The target is Holliday junction resolvase.

Target sequence: MKTKYKGYRVERKIKQNLEREGWIVVRAGGSFGKADLVCIKKGVCVFFQVKSTRKDKIYYKGYMGKMLEGFPFYVVVDFGYGDIEVFEPANVLEKGKGENFEEFIRKFC

Starting nanobody (numbered sequentially along the chain): QVQLQESGGGLVQAGGSLRLSCAASGNISDIIFMGWYRQAPGKEREFVAAIMIGGITGYADSVKGRFTISRDNAKNTVYLQMNSLKPEDTAVYYCASDFKEYWGQGTQVTVSS

This is the structural model for those sequences.
Amino acid sequence: MKTKYKGYRVERKIKQNLEREGWIVVRAGGSFGKADLVCIKKGVCVFFQVKSTRKDKIYYKGYMGKMLEGFPFYVVVDFGYGDIEVFEPANVLEKGKGENFEEFIRKFC
Amino acid sequence: QVQLQESGGGLVQAGGSLRLSCAASGNISDIIFMGWYRQAPGKEREFVAAIMIGGITGYADSVKGRFTISRDNAKNTVYLQMNSLKPEDTAVYYCASDFKEYWGQGTQVTVSS
Repeated sequence: MKTKYKGYRVERKIKQNLEREGWIVVRAGGSFGKADLVCIKKGVCVFFQVKSTRKDKIYYKGYMGKMLEGFPFYVVVDFGYGDIEVFEPANVLEKGKGENFEEFIRKFC
Repeated sequence: QVQLQESGGGLVQAGGSLRLSCAASGNISDIIFMGWYRQAPGKEREFVAAIMIGGITGYADSVKGRFTISRDNAKNTVYLQMNSLKPEDTAVYYCASDFKEYWGQGTQVTVSS
């Protein structure tokens, strides 16, 4: 599998988790190189950049703004073994320092 | 596939109001995002406001509390109500859909002191 397809599988996993919790999820490809997903639920719209690693941290080099096109922007990191965490953009995103992904997406019920 | 037509621009005194319209036509059933952007002379185009499928809205900090975006689904038209206008709001205002894939022609808004 090529690196592009590996990243696509992680995005698909995140998308499926969101959809299971009642979110509408659209890929933000094309004109939006800054985010991977647009996620919409009951009065909320957020942008996600999706990353994955097996290490305890990621040195994030992407978009650093807290807002994108008027909506909140977050980085979602899949650390493996069921550990998916949500971060505001920062230079270093450390395992255990983010918000639990499932708790994050459920708080908008 | 999507055509956007803006209207409602003009000259207005500071403190005044204008309402911009963006009518969408063509293959509109899949539109997820409609937004307003503006460009002042010598500046880069900047985001102003957006409305998503489901009616969720977002605004640039510089216009929050003064501008309101809304949608009339029966007319496939998005509006930007601009209140408490300031000279720094002077720009060409552009409507865009589906994350900037489709653009209107622009409408000039001029706010005088």

Every structure and binding outcome here was computed, and none was measured.

## Mutant 1

I53->W and T57->A in the nanobody's CDR2 came with F99->V in CDR3. The starting design had no reliable pose, so the old contacts were unknown. The mutant was a poorer predicted binder. It was not placed reliably either, leaving no contacts to explain why.

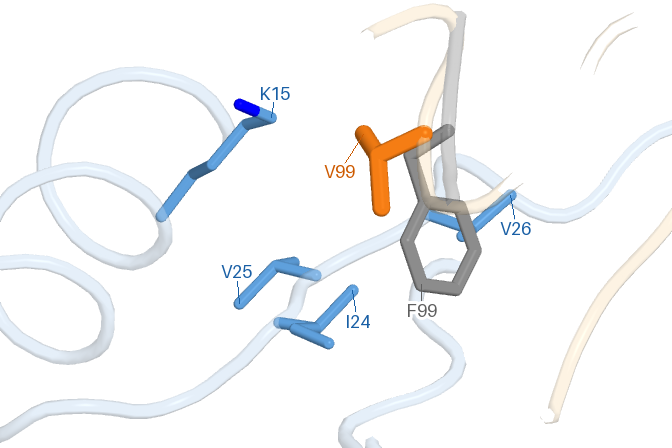
F99->V near target I24, V25 and V26, with the old binder overlaid on the new pose (old side chain gray, new orange, target residues blue). These views use one predicted model apiece and draw its polar contacts as dashes; the text goes by what most predictions agree on, which may be fewer bonds.

## Mutant 2

I32->F in CDR1, A50->G in CDR2 and F99->L also altered the unplaced starting design. The calculation disfavored them, and the pose remained uncertain.

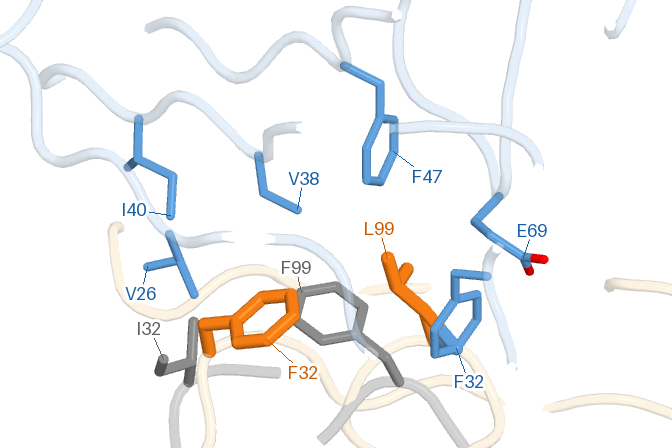
F99->L and I32->F near target V26, F32 and V38.

## Mutant 3

I56->V trimmed a CDR2 side chain and D98->E lengthened one in CDR3, neither with known contacts. Predicted affinity rose, and this became the parent sequence. A credible pose emerged, with V56 against target G43, V44, C45 and F71, while E98 made no lasting contact. Compact valine may suit that patch, though neither mutation was tested alone.

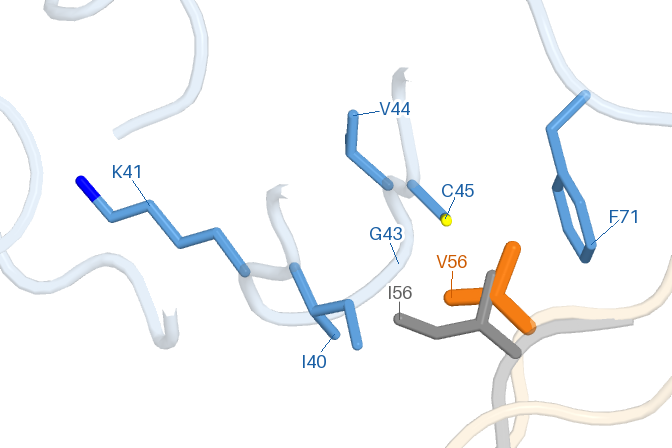
I56->V beside target G43, V44, C45 and F71.

## Mutant 4

This mutant combined I32->V, G58->Y and F99->V. Binder I32 had rested on target V26, and G58 had grazed G70 and F71. F99 had lain against target V26, F32 and V38, with a backbone hydrogen bond to S31. Predicted affinity fell sharply. The pose became unreliable, perhaps from losing the ring at 99 or adding bulk at 58.

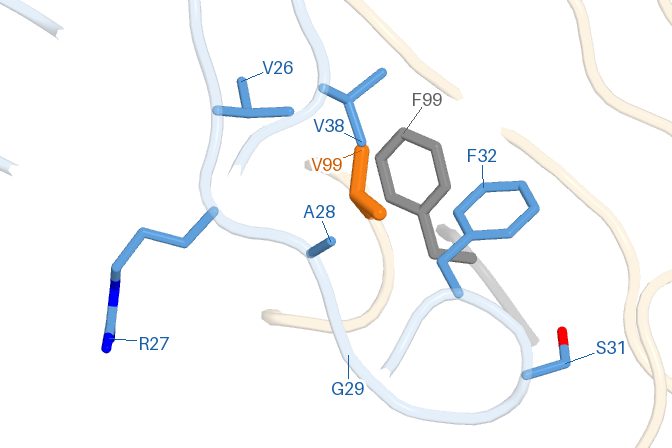
F99->V near target V26, S31, F32 and V38.

## Mutant 5

T57->I changed a residue that brushed target F71, and F99->Y added a hydroxyl to the ring on V26, F32 and V38. The pair was inferior by the score. I57 still only brushed F71, while Y99 shifted to target A28, V38, F47 and E69. The hydroxyl may have drawn the ring from a better hydrophobic seat.

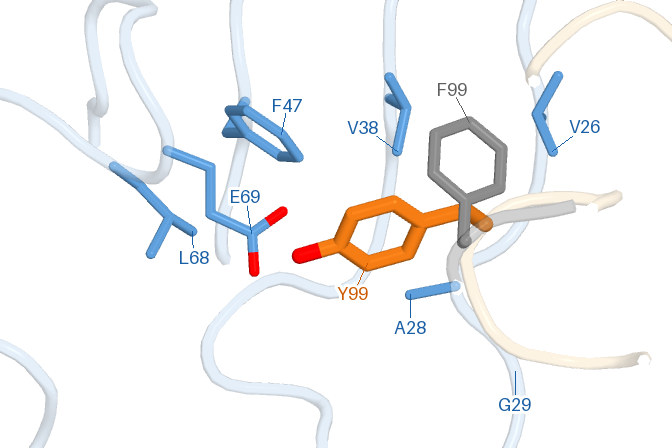
F99->Y among target A28, V38, F47 and E69.

## Mutant 6

G54->L added a side chain where CDR2 had no persistent target contact. It was predicted to strengthen binding and joined the parent sequence. L54 settled against target I24, I40 and K41. This lone mutation probably helped by covering exposed hydrophobic surface beyond glycine's reach.

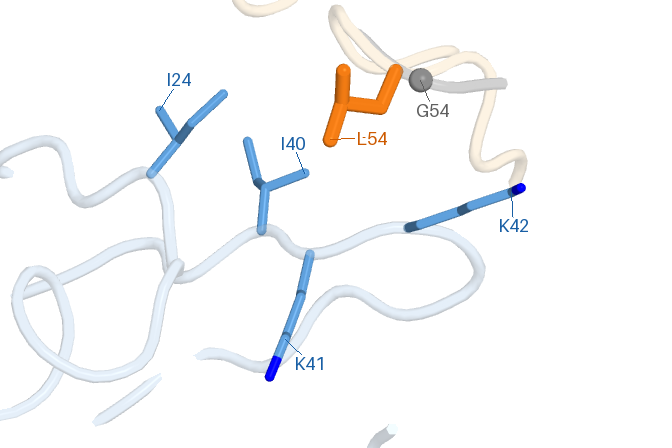
G54->L beside target I24, I40 and K41.

## Mutant 7

M52->I, L54->Y and K100->G came together. M52 had contacted target I40, C45 and F71, and L54 had covered I24, I40 and K41. K100 had leaned on target F32 and formed a salt bridge with E69. The mutant was strongly disfavored by the calculation. No dependable pose remained, and either the lost charge pair or the reshaped hydrophobic contacts could be responsible.

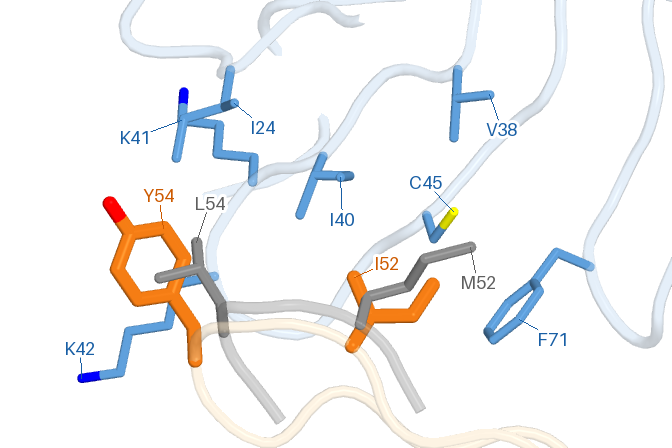
M52->I and L54->Y near target I24, I40, C45 and F71.

## Mutant 8

I53->M and G58->A altered light contacts, with target I24 and I40 and with G70 and F71 respectively. F99->L replaced the ring on V26, F32 and V38. This was a much poorer predicted binder, with no trustworthy pose. Leucine is hydrophobic but lacks a flat aromatic face, which may have contributed.

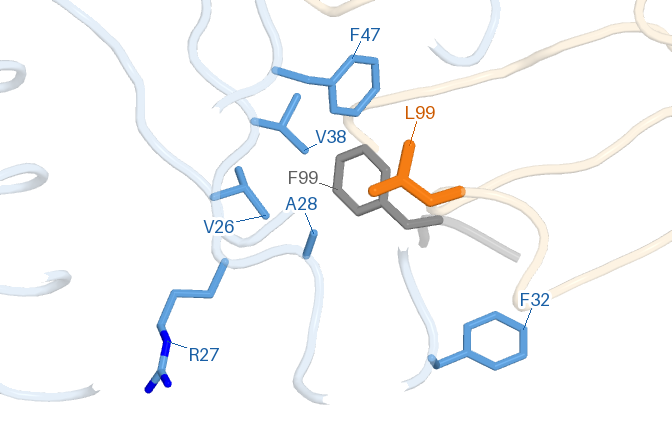
F99->L near target V26, F32 and V38.

## Mutant 9

I32->T and F99->E put polar groups in place of hydrophobic ones that shared target V26, while T57->I changed the residue skimming F71. Predicted affinity dropped steeply, and the model could not settle on a pose. Burying glutamate's charge on a nonpolar patch would plausibly be costly.

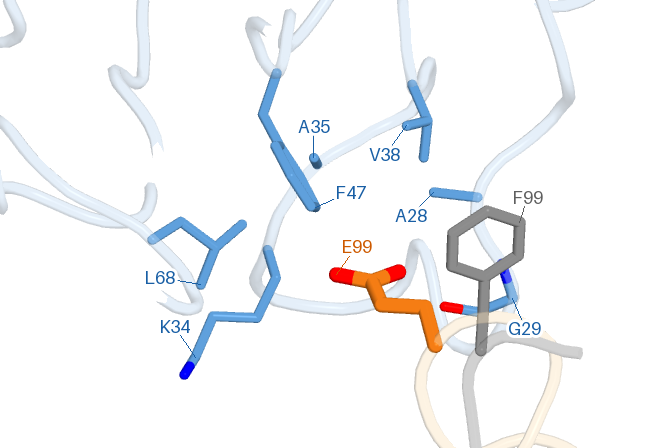
F99->E near target A28, G29, V38 and F47.

## Mutant 10

I32->V shortened the side chain on target V26, and F99->W enlarged the ring on V26, F32 and V38. Predicted affinity was essentially unchanged, and the parent sequence stayed. V32 still reached V26, and W99 met target A28, G29, F32, V38 and F47, but binder F33 lost its contact with target F32. Gains and losses may have canceled.

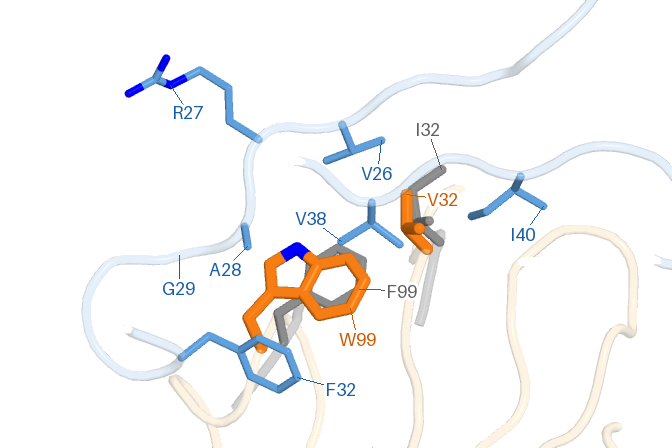
F99->W and I32->V among target V26, A28, G29, F32 and V38.

## Mutant 11

L54->A cut back the side chain on target I24, I40 and K41, and F99->L removed the ring on V26, F32 and V38. Together they were predicted to weaken binding greatly. The pose was no longer credible, possibly because both patches lost hydrophobic cover at once.

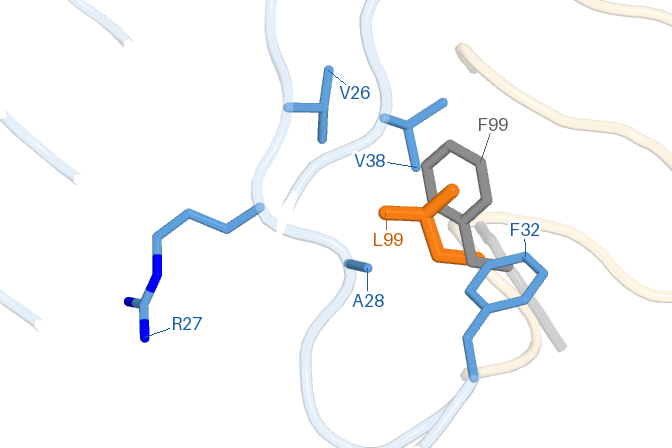
F99->L beside target V26, A28, F32 and V38.

## Mutant 12

F99->Q alone exchanged the ring on target V26, F32 and V38 for a polar amide. The mutant was far inferior by the score and could not be placed reliably. With nothing else changed, this was the clearest sign that the interface depends on a large hydrophobic group at 99.

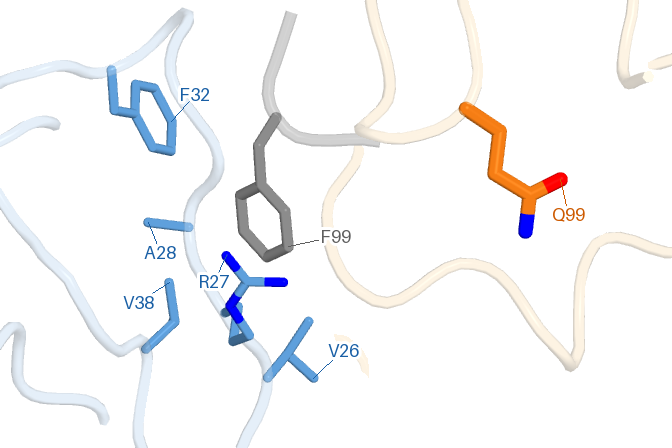
F99->Q near target V26, F32 and V38, with the mutant overlaid on the parent's pose.

## Mutant 13

G55->D and E101->R changed residues without stable target contacts, while F99->W enlarged the ring on V26, F32 and V38. The calculation favored this mutant, which became the parent sequence. W99 lay against target A28, G29, F32 and V38, R101 grazed S31, and I53 gained firmer contact with I24, while D55 made no lasting contact. Tryptophan's broad face may have helped, but it brought no net gain in mutant 10, so the credit cannot be assigned.

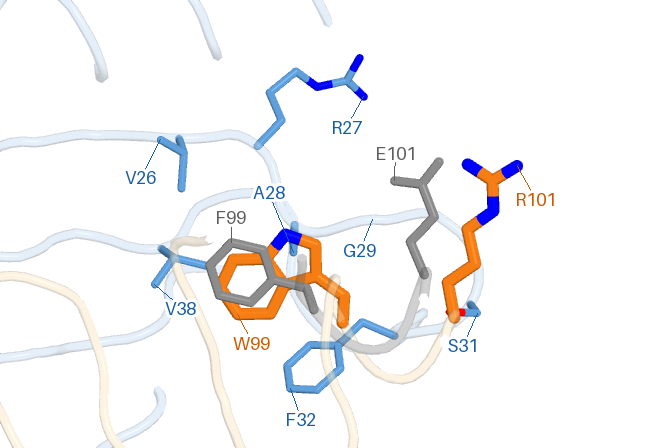
F99->W and E101->R near target A28, G29, S31, F32 and V38.

## Mutant 14

This mutant carried I32->V at target V26, L54->F at I24, I40 and K41, and T57->E at the edge of F71. Predicted affinity fell a long way. V32 and E57 kept the old contacts, but F54 lost K41. A rigid ring or the new charge may have fit badly, although such small contact changes hardly explain the drop.

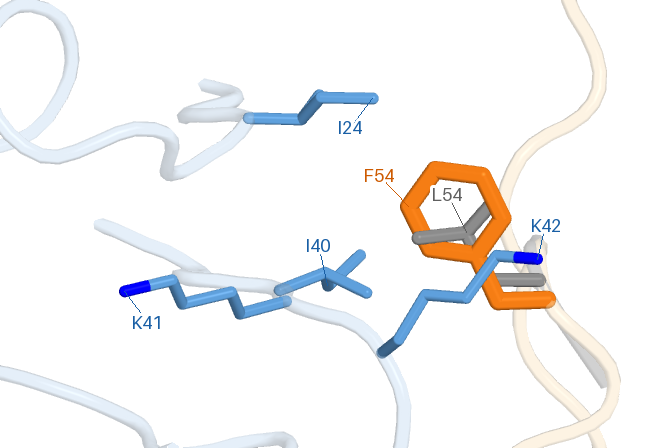
L54->F beside target I24, I40 and K41.

## Mutant 15

I53->V and L54->I changed neighbors that both lay on target I24 and I40, with L54 also reaching K41. The result was a poorer predicted binder. I54 kept leucine's partners, but V53 lost I24 and binder M52 lost target F47. The shorter valine and differently branched isoleucine may have loosened the loop's fit.

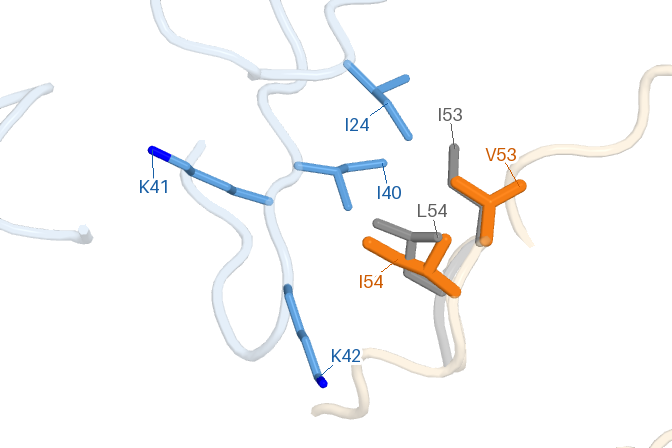
L54->I and I53->V beside target I24, I40 and K41.

## Mutant 16

V56->I restored the original residue at the site on target G43, V44, C45 and F71, and G58->W added bulk where glycine skimmed G70 and F71. The mutant was heavily disfavored by the calculation. It had no convincing pose, suggesting too little room at one or both positions.

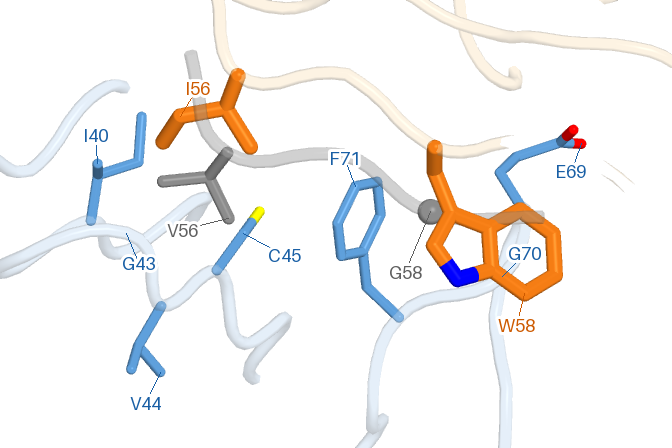
V56->I and G58->W near target C45, G70 and F71.

## Mutant 17

I32->L, M52->L and G58->T came together. Binder I32 had touched target V26, M52 had spanned target I40, C45, F47 and F71, and G58 had lain near G70 and F71. Predicted binding weakened markedly, and the pose became uncertain. Branched leucine may not follow the surface as flexible methionine does, or threonine may have crowded position 58.

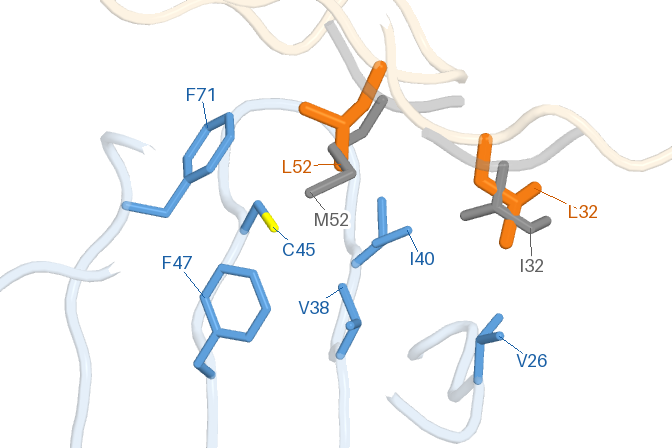
M52->L and I32->L near target V26, I40, C45 and F71.

## Mutant 18

T57->I and Y59->F each removed a CDR2 hydroxyl, from residues that brushed target F71 and G70 respectively. The pair was much inferior by the score. Both light contacts survived, while binder M52 lost target I40. The loop may have shifted, but the contacts explain little of so large a loss.

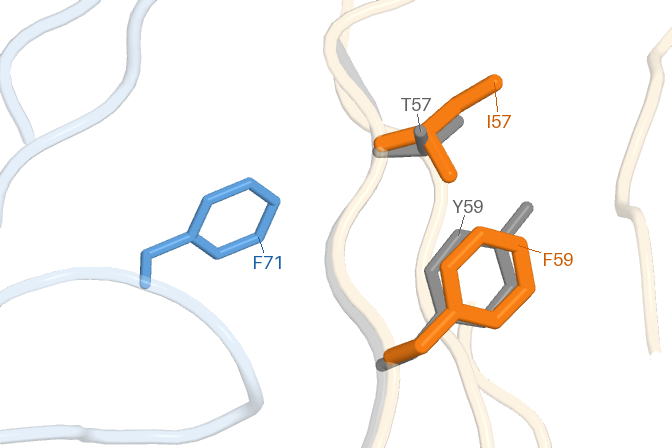
T57->I and Y59->F near target F71.

## Mutant 19

I53->T made the residue on target I24 and I40 more polar, while T57->A and G58->N altered glancing contacts around G70 and F71. This was a far poorer predicted binder, without a reliable pose. Lost hydrophobic contact at 53 or crowding at 58 could account for it.

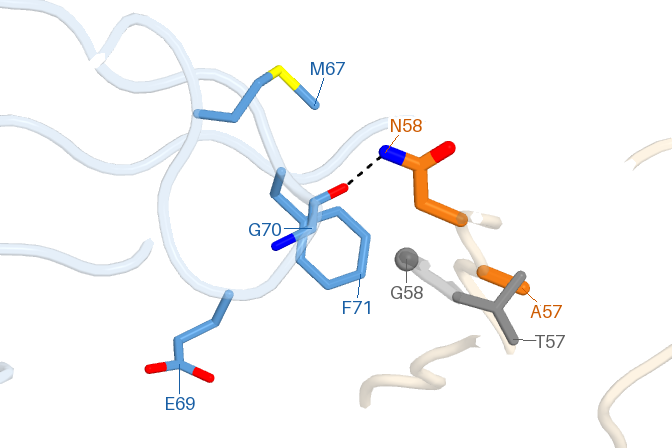
G58->N and T57->A near target E69, G70 and F71.

## What the predictions favor

The best design was mutant 13, carrying G54->L, G55->D, I56->V, D98->E, F99->W and E101->R. It was a far better predicted binder than the start, with a confidently modelled interface.

Final sequence: QVQLQESGGGLVQAGGSLRLSCAASGNISDIIFMGWYRQAPGKEREFVAAIMILDVTGYADSVKGRFTISRDNAKNTVYLQMNSLKPEDTAVYYCASEWKRYWGQGTQVTVSS

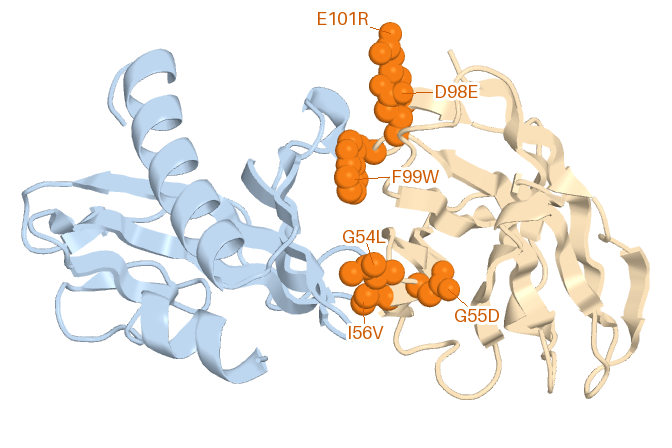
The final complex, with the target pale blue, the binder pale orange and side chains differing from the start as orange spheres.

The predictions favor broad hydrophobic cover of the target's strands. In CDR2, that means flexible M52 across target I40, C45, F47 and F71, aliphatic I53 and L54 on I24 and I40, and compact V56 by G43 to C45. Leucine at 54 was the only gain traced to a single mutation. CDR1's I32 covers target V26, and CDR3 appears to need phenylalanine or tryptophan at 99, against target F32 and V38. Target E69 supplies polar anchoring through a salt bridge with binder K100 and a hydrogen bond with framework Y37, while framework F47 rests on E69 and G70.

The predictions argue against polar or smaller side chains at 99, and against shrinking 54 or making it aromatic. Every mutant that replaced binder T57 or G58 also fared worse, despite their light contacts. Most of these warnings come from combined mutations, so the firmest is against trading the ring at 99 for glutamine.